The target is an ACB domain-containing protein: MPSAEFEEKAKAVSNLKTRPDDDALLKLYGLYKQATVGDNNTDKPGMFDLKGKYKWQAWKDLEGTSQEDAEQQYIAFATELIEKDN

Our starting binder is a nanobody, numbered sequentially along its chain: QVQLVESGGGLVQAGGSLRLSCAASGFISSISAMAWFRRAPGKEREFVAAIRWRSSITFYTDSVKGRFTISRDHAKNTVSLQMNSLRPEDTAVYYCAAYDLAKGLDSDEQIIYWGQGTRVTVSA

Backbone model:
């Protein structure tokens, strides 16, 4: 189960003053899914779903990363984004 | 309205190279990403590669990884596909697509604009 700190950071990044760029959003998405679900064993998105392809790949690229390690990476990256938003 | 014009198609021998180009015009400020698709004779259209317009992040279908490179030129509003080590199975009409990823990555909505296609033939 994700930690209270993980949940706190997830809420904070959704409320940033400046929306993170798409690269940062994809990194957050991949780490969030790896931390909460584990490896991506879902089917690839449909051929025309470019958003889905980028999201799916961002999560798939983390295959083999433990849920605990993904949580720590998420917290570290989210903290960086929150600090830059000041 | 976004208009896309592909160029660079042609006949090439297996093992050869070809560079496709796609020029975007019109209301291009809404474009978030550009992609290449292809349709081989008797087959359905398939995804080839995509690039996000403001970053260097790319995505390739497995069969072209290491052989094809997608790139962009912001000054010319063009996307290119460098195709190396071409194989007969790469023979297809190649279509340029521009994506408006409306509402960012936290929505499933996306709008796709299509070019008319450029033919690539790879001879054995």

All the structures and binding outcomes here are computed predictions, not measurements.

## Mutant 1: A50I, R52F, S107Q

We begin with A50I and R52F in the binder's CDR2, together with S107Q in CDR3. The starting design, our first template, has no reliable placement on the target, so we cannot say what the old residues touch. In this variant, the interaction with the target is predicted to weaken. The mutant cannot be placed reliably either, and we keep none of its mutations.

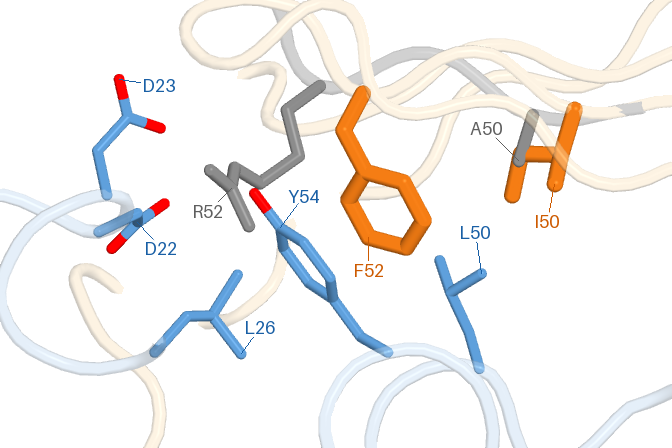
Binder mutations R52F and A50I, old side chains in gray and new in orange, with target D22, D23, L26, L50 and Y54 in blue. The close-ups each come from a single predicted structure, whose polar contacts are dashed; the discussion ignores those that don't recur across predictions.

## Mutant 2: L101I

L101I, in CDR3, keeps the side chain's size but moves its branch next to the backbone. With L101I in place, the binder is expected to underperform the template. Its position on the target stays uncertain, so we have no contacts to explain why.

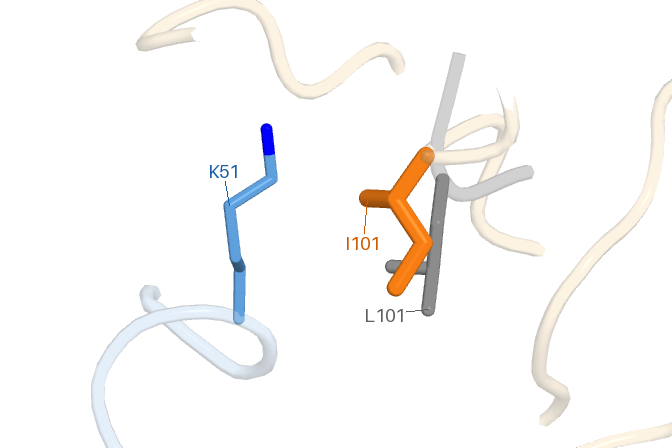
L101I on the binder, with target K51.

## Mutant 3: G104L

Further along CDR3, G104L gives a flexible glycine a bulky side chain. The binder bearing G104L falls behind the template in the prediction. Glycine allows backbone shapes that leucine resists, which may matter, but there is no dependable complex to check this against.

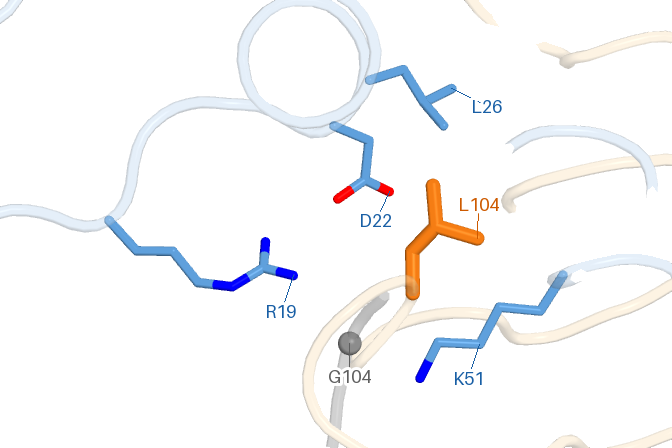
G104L on the binder, with target R19, D22, L26 and K51.

## Mutant 4: F59A

F59A trims an aromatic side chain in CDR2 to a methyl group. The computed verdict on F59A: probable impairment. Losing hydrophobic surface could be the cause, though the binding geometry remains unresolved.

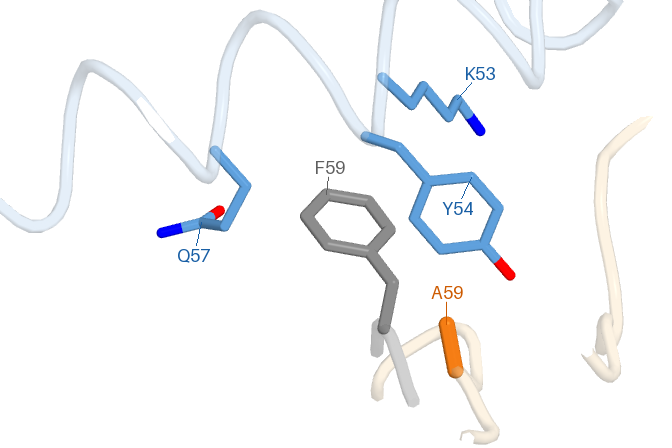
F59A on the binder, with target K53, Y54 and Q57.

## Mutant 5: A50K, I57H, L101D

Now three nonpolar residues turn polar or charged: A50K and I57H in CDR2, and L101D in CDR3. In this variant, the modelled interaction is weakened. No clear binding mode emerges, and we cannot separate the three effects.

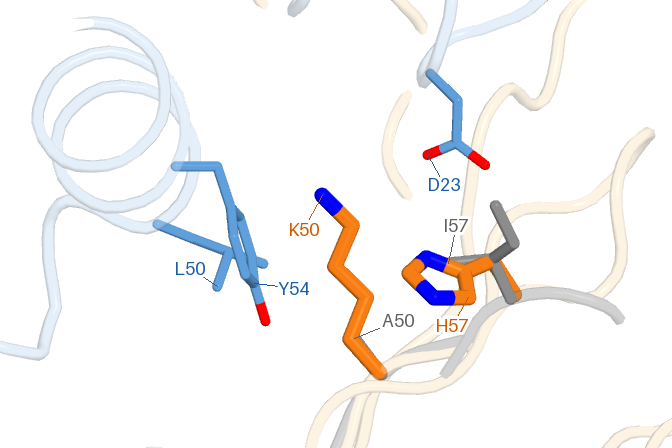
I57H and A50K, with the old binder laid onto the new pose, beside target D23, L50 and Y54.

## Mutant 6: T58Q

T58Q exchanges a short polar side chain in CDR2 for a longer one. With T58Q in place, the binder is predicted to roughly match the template. It still has no settled position, and we keep the threonine.

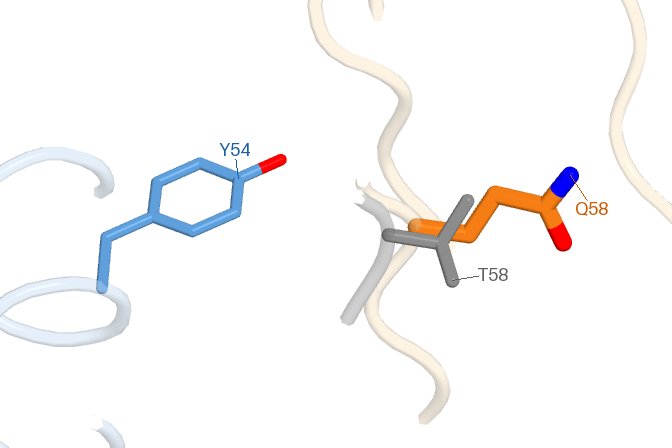
T58Q on the binder, with target Y54.

## Mutant 7: A50M, S55H, I57K

A50M, S55H and I57K all put longer side chains into CDR2. The binder bearing them is computed to underperform the template. Without a trustworthy complex, the cause stays open.

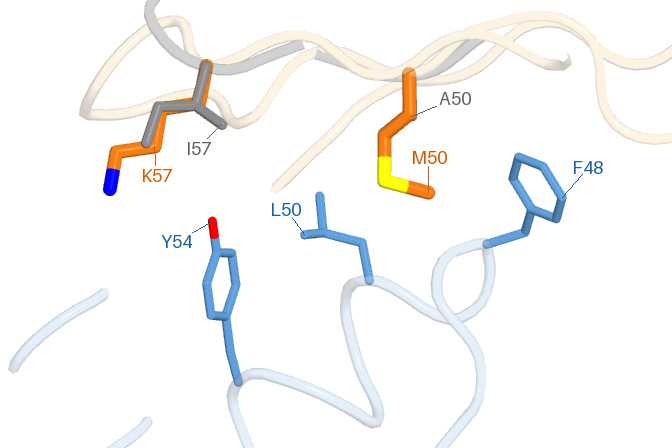
A50M and I57K, with the old binder superimposed on the new pose, beside target F48, L50 and Y54.

## Mutant 8: T58M

Back at binder position 58, T58M offers a flexible, nonpolar side chain. The prediction for T58M on this target: probably a wash. As with glutamine, no convincing placement appears, and the template stands.

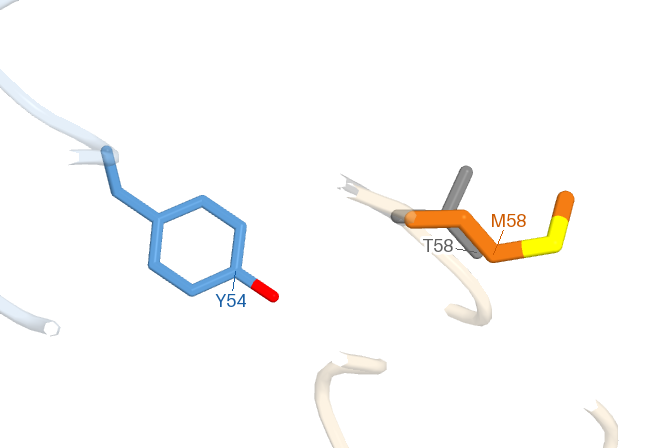
T58M on the binder, with target Y54.

## Mutant 9: L101P

L101P constrains the CDR3 backbone and removes an amide hydrogen. In the L101P variant, the interaction is expected to be weaker. The loop may tolerate that constraint poorly, but we have no reliable contacts to tell us.

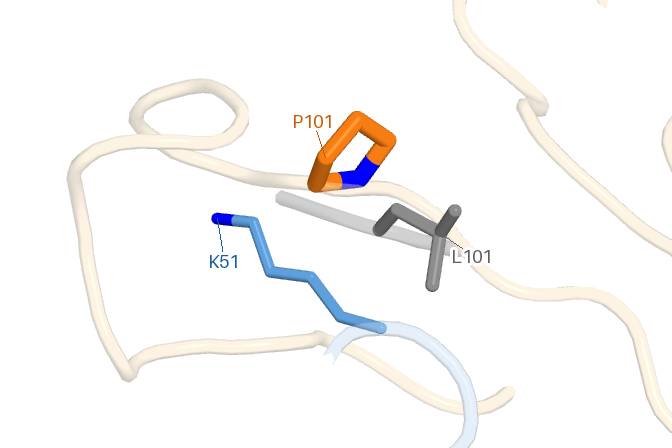
L101P on the binder, with target K51.

## Mutant 10: L101F

L101F replaces the same leucine, whose partners are unknown, with a larger, aromatic residue. With L101F in place, the binder is predicted to outperform the template by a wide margin.

We now have a well-defined complex. Binder F101 lies against target L50, K51 and Y54, and makes a backbone hydrogen bond to that K51. A leucine, a tyrosine ring and the hydrocarbon stem of a lysine together offer a good surface for a flat ring. Since leucine and isoleucine both do worse here, the likely requirement is size and shape as well as hydrophobicity. This mutant becomes the template.

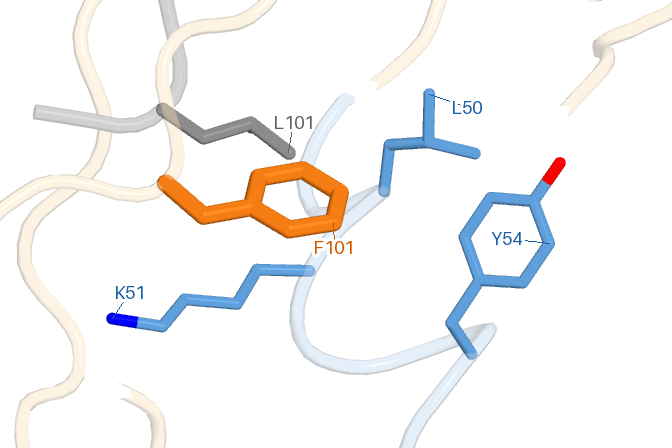
L101F on the binder, with target L50, K51 and Y54.

## Mutant 11: E109Y

E109Y changes a CDR3 glutamate that makes a backbone hydrogen bond to target K51. The binder bearing E109Y is expected to perform like the template. Tyrosine keeps that bond, which suggests the main chain does the work here. We stay with glutamate.

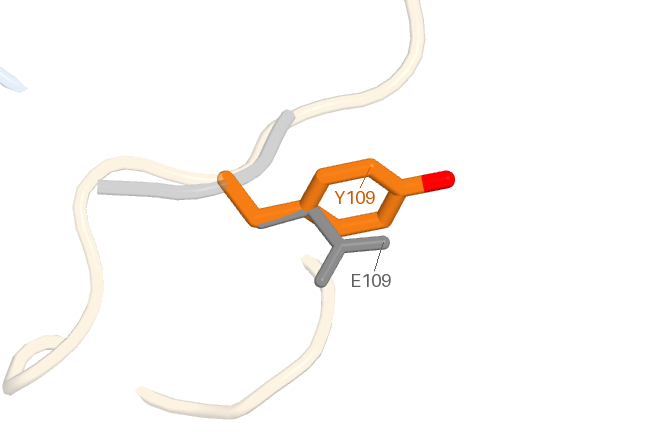
E109Y on the binder, with no target residue near enough to draw.

## Mutant 12: Q110W

Next door is Q110W. The glutamine rests against target D49 and K51, and hydrogen-bonds to D49 and to the backbone of target L50 and K51. The computed verdict on Q110W: probable impairment, and a large one. The binder can no longer be placed with confidence. Tryptophan is plausibly too bulky for a spot so near the target's main chain, and we discard it.

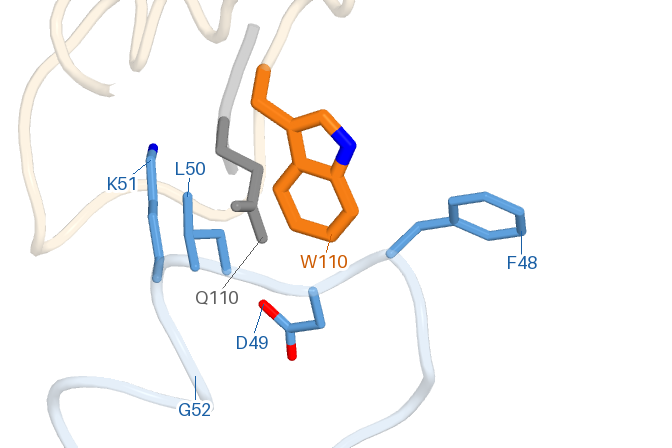
Q110W on the binder, with target F48, D49, L50, K51 and G52.

## Mutant 13: A50I

Here A50I comes alone, enlarging a CDR2 alanine that touches target L50. In the A50I variant, the predicted interaction is greatly weakened, and the well-defined complex is lost. If a methyl group already reaches the target, a branched side chain probably has no room. That fits the earlier mutants that enlarge this position, although each carries other mutations too. Alanine stays.

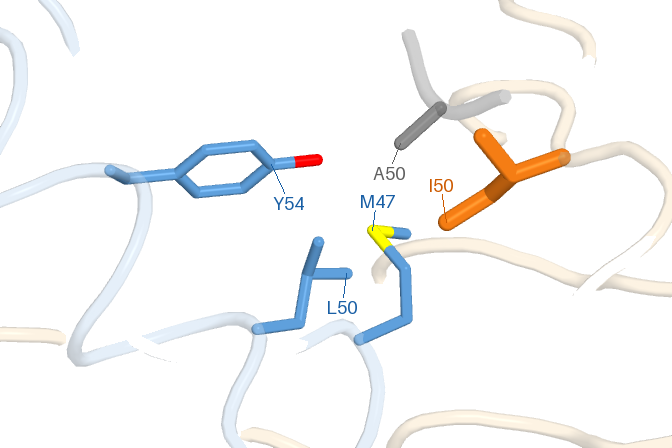
A50I on the binder, with target M47, L50 and Y54.

## Mutant 14: A33S, I57T, F59I

This mutant combines A33S in CDR1 with I57T and F59I in CDR2. In the template, A33 only grazes target L50 and Y54. Binder I57 lies against target Y54 and makes a backbone hydrogen bond to it, while binder F59 covers target K53, Y54 and Q57. With these mutations in place, the binder is computed to outperform the template.

The new S33 both contacts and hydrogen-bonds to target Y54. Binder T57 still touches that tyrosine, without the backbone bond, and I59 meets target K53 and Y54. The framework joins in, with F37 and E46 reaching target M47 and F47 reaching target L50. Meanwhile, binder A102 loses its backbone bond to target K51, and binder L105 stops packing against target L25 and K55.

A small polar partner for the tyrosine and a shift in seating could both help, but we cannot credit any one mutation from this comparison. All three enter the template.

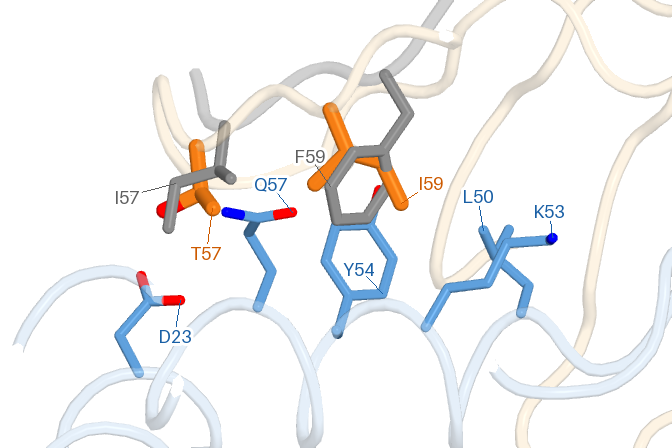
F59I and I57T on the binder, with target D23, L50, K53, Y54 and Q57.

## Mutant 15: I59F

I59F restores phenylalanine where isoleucine contacts target K53 and Y54. The binder bearing I59F is predicted to underperform the template. The ring touches target K53 and Q57 but misses Y54. That tyrosine also loses its backbone bond with binder I51 and its packing with binder T57, and the salt bridge from binder D62 to target K44 disappears.

So isoleucine itself helps in this setting, perhaps because its smaller size lets the neighboring residues settle against the target. We keep it.

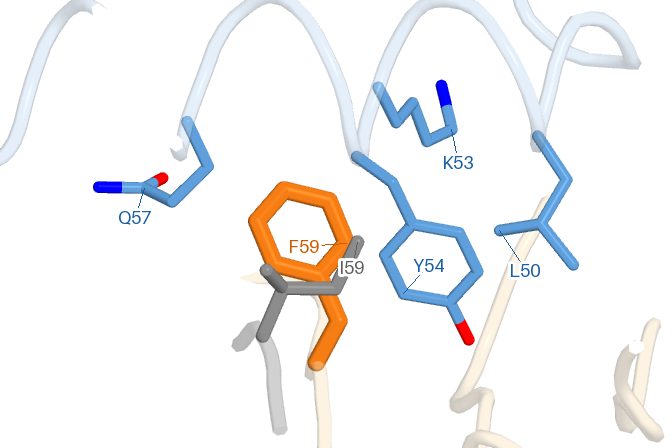
I59F on the binder, with target L50, K53, Y54 and Q57.

## Mutant 16: S107Y

S107Y enlarges a CDR3 serine that makes a backbone hydrogen bond to target K51. The prediction for S107Y: probably little change. The bond survives, so, as at binder position 109, the side chain seems to matter little. The template keeps serine.

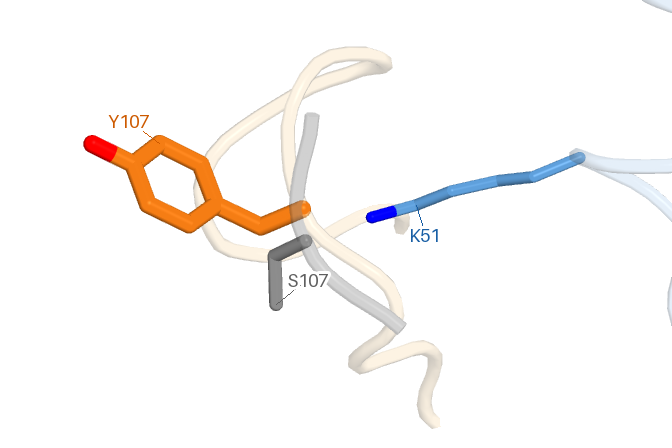
S107Y on the binder, with target K51.

## Mutant 17: R52L

R52L removes a positive charge from CDR2. The arginine forms salt bridges with target D22 and D23, leans on target D22 and Y54, and makes a backbone hydrogen bond to that tyrosine. In the R52L variant, the modelled interaction is strengthened.

Leucine gives up the salt bridges but keeps the packing and the backbone bond, and binder L105 regains contact with target L25. Why might that trade pay? Surface salt bridges often yield little once we count the cost of shedding water and immobilizing a long side chain. Leucine may supply the useful packing more cheaply. R52L joins the template.

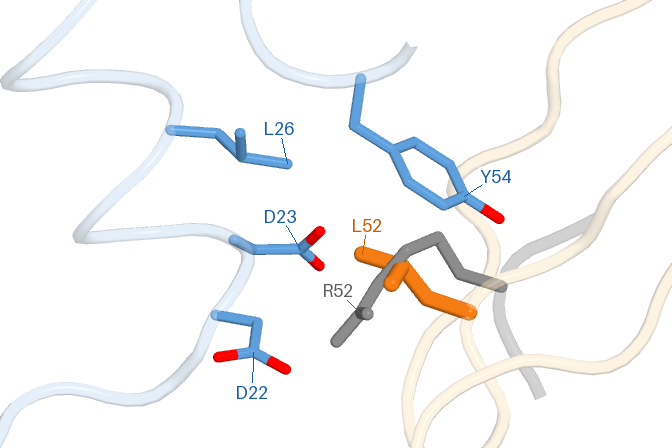
R52L on the binder, with target D22, D23, L26 and Y54.

## Mutant 18: Y99M, F101D, D106Y

Y99M, F101D and D106Y all fall in CDR3. Binder Y99 touches target L50 and hydrogen-bonds to the backbone of target F48. Binder F101 sits on target L50, K51 and Y54, and binder D106 just brushes target K55. With these mutations in place, the binder is expected to fall far short of the template.

There are new contacts. M99 meets target L50 and K51, D101 forms a salt bridge with target K51, and framework F37 reaches target L50. Binder Y106 lies against target L25, Y29 and K55, bonding to the L25 backbone. But the old hydrogen bonds from positions 99 and 101 are gone, along with the ring's packing. Binder A50 also leaves target L50, and binder L105 loses its backbone bond to target K55.

Given what L101F does alone, losing the ring is our leading suspect, although this mutant does not isolate it. The template stands.

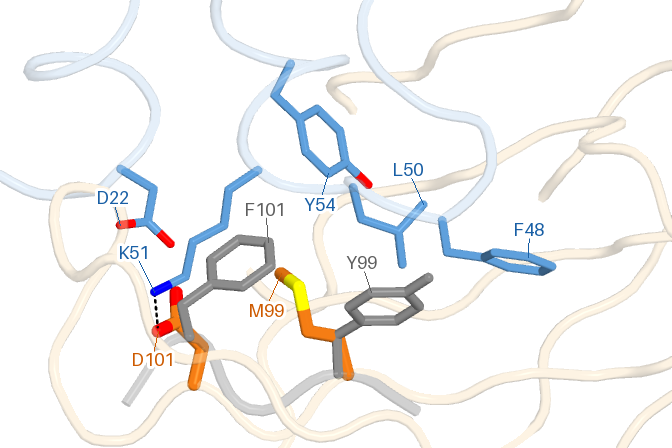
F101D and Y99M on the binder, with target D22, F48, L50, K51 and Y54.

## Mutant 19: Q110T

Q110T shortens the CDR3 glutamine that bonds to target D49 and the backbone of target L50 and K51. The binder bearing Q110T is predicted to perform much like the template. Threonine replaces that network with a hydrogen bond to target K51, while binder L105 loses its contact with target L25 and its backbone bond to target K55. The contacts do not explain why this costs so little, but the contrast with tryptophan suggests that avoiding bulk matters most here. We retain glutamine.

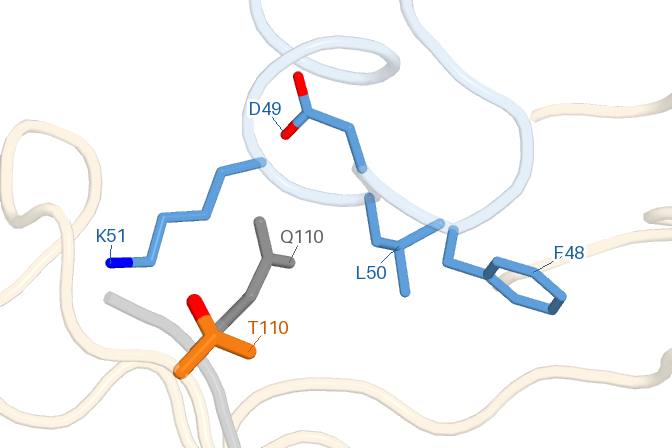
Q110T on the binder, with target F48, D49, L50 and K51.

## What the predictions favor

The best design carries A33S, R52L, I57T, F59I and L101F, and is predicted to be far better than the start, with a confidently modelled interface: QVQLVESGGGLVQAGGSLRLSCAASGFISSISSMAWFRRAPGKEREFVAAILWRSSTTIYTDSVKGRFTISRDHAKNTVSLQMNSLRPEDTAVYYCAAYDFAKGLDSDEQIIYWGQGTRVTVSA

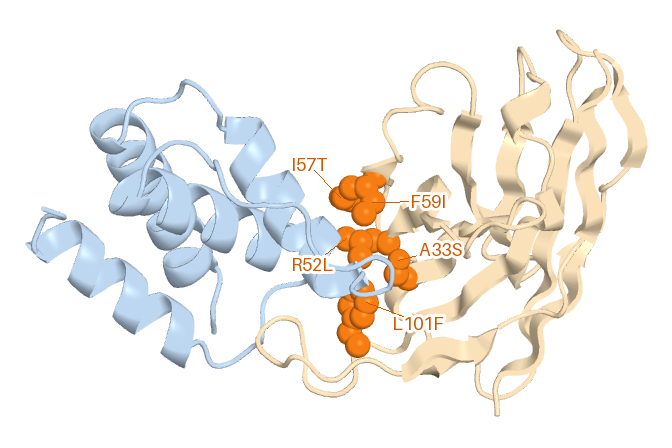
The whole final complex, with the target pale blue, the binder pale orange and side chains that differ from the start as orange spheres.

The predictions favor a binder built around target L50, K51 and Y54. Above all, they favor phenylalanine at binder position 101, touching all three. Around target Y54, they favor modestly sized binder residues: nonpolar L52 and I59, accompanied by polar S33 and T57, whose separate contributions are untested.

In the model, CDR3 holds target K51 through backbone bonds from F101, G104, S107 and E109, and the last two accept tyrosine without benefit. Binder S55 and T57 hydrogen-bond to target D23, while the framework covers target M47 and F48 and pairs its D62 with target K44.

On the binder, the predictions argue against enlarging A50, putting tryptophan at 110 where glutamine or threonine serves, and giving up the ring at 101. With less structural support, they also disfavor leucine in place of G104 and alanine at 59. Overall, they favor side chains that fit this surface closely, even at the price of a salt bridge.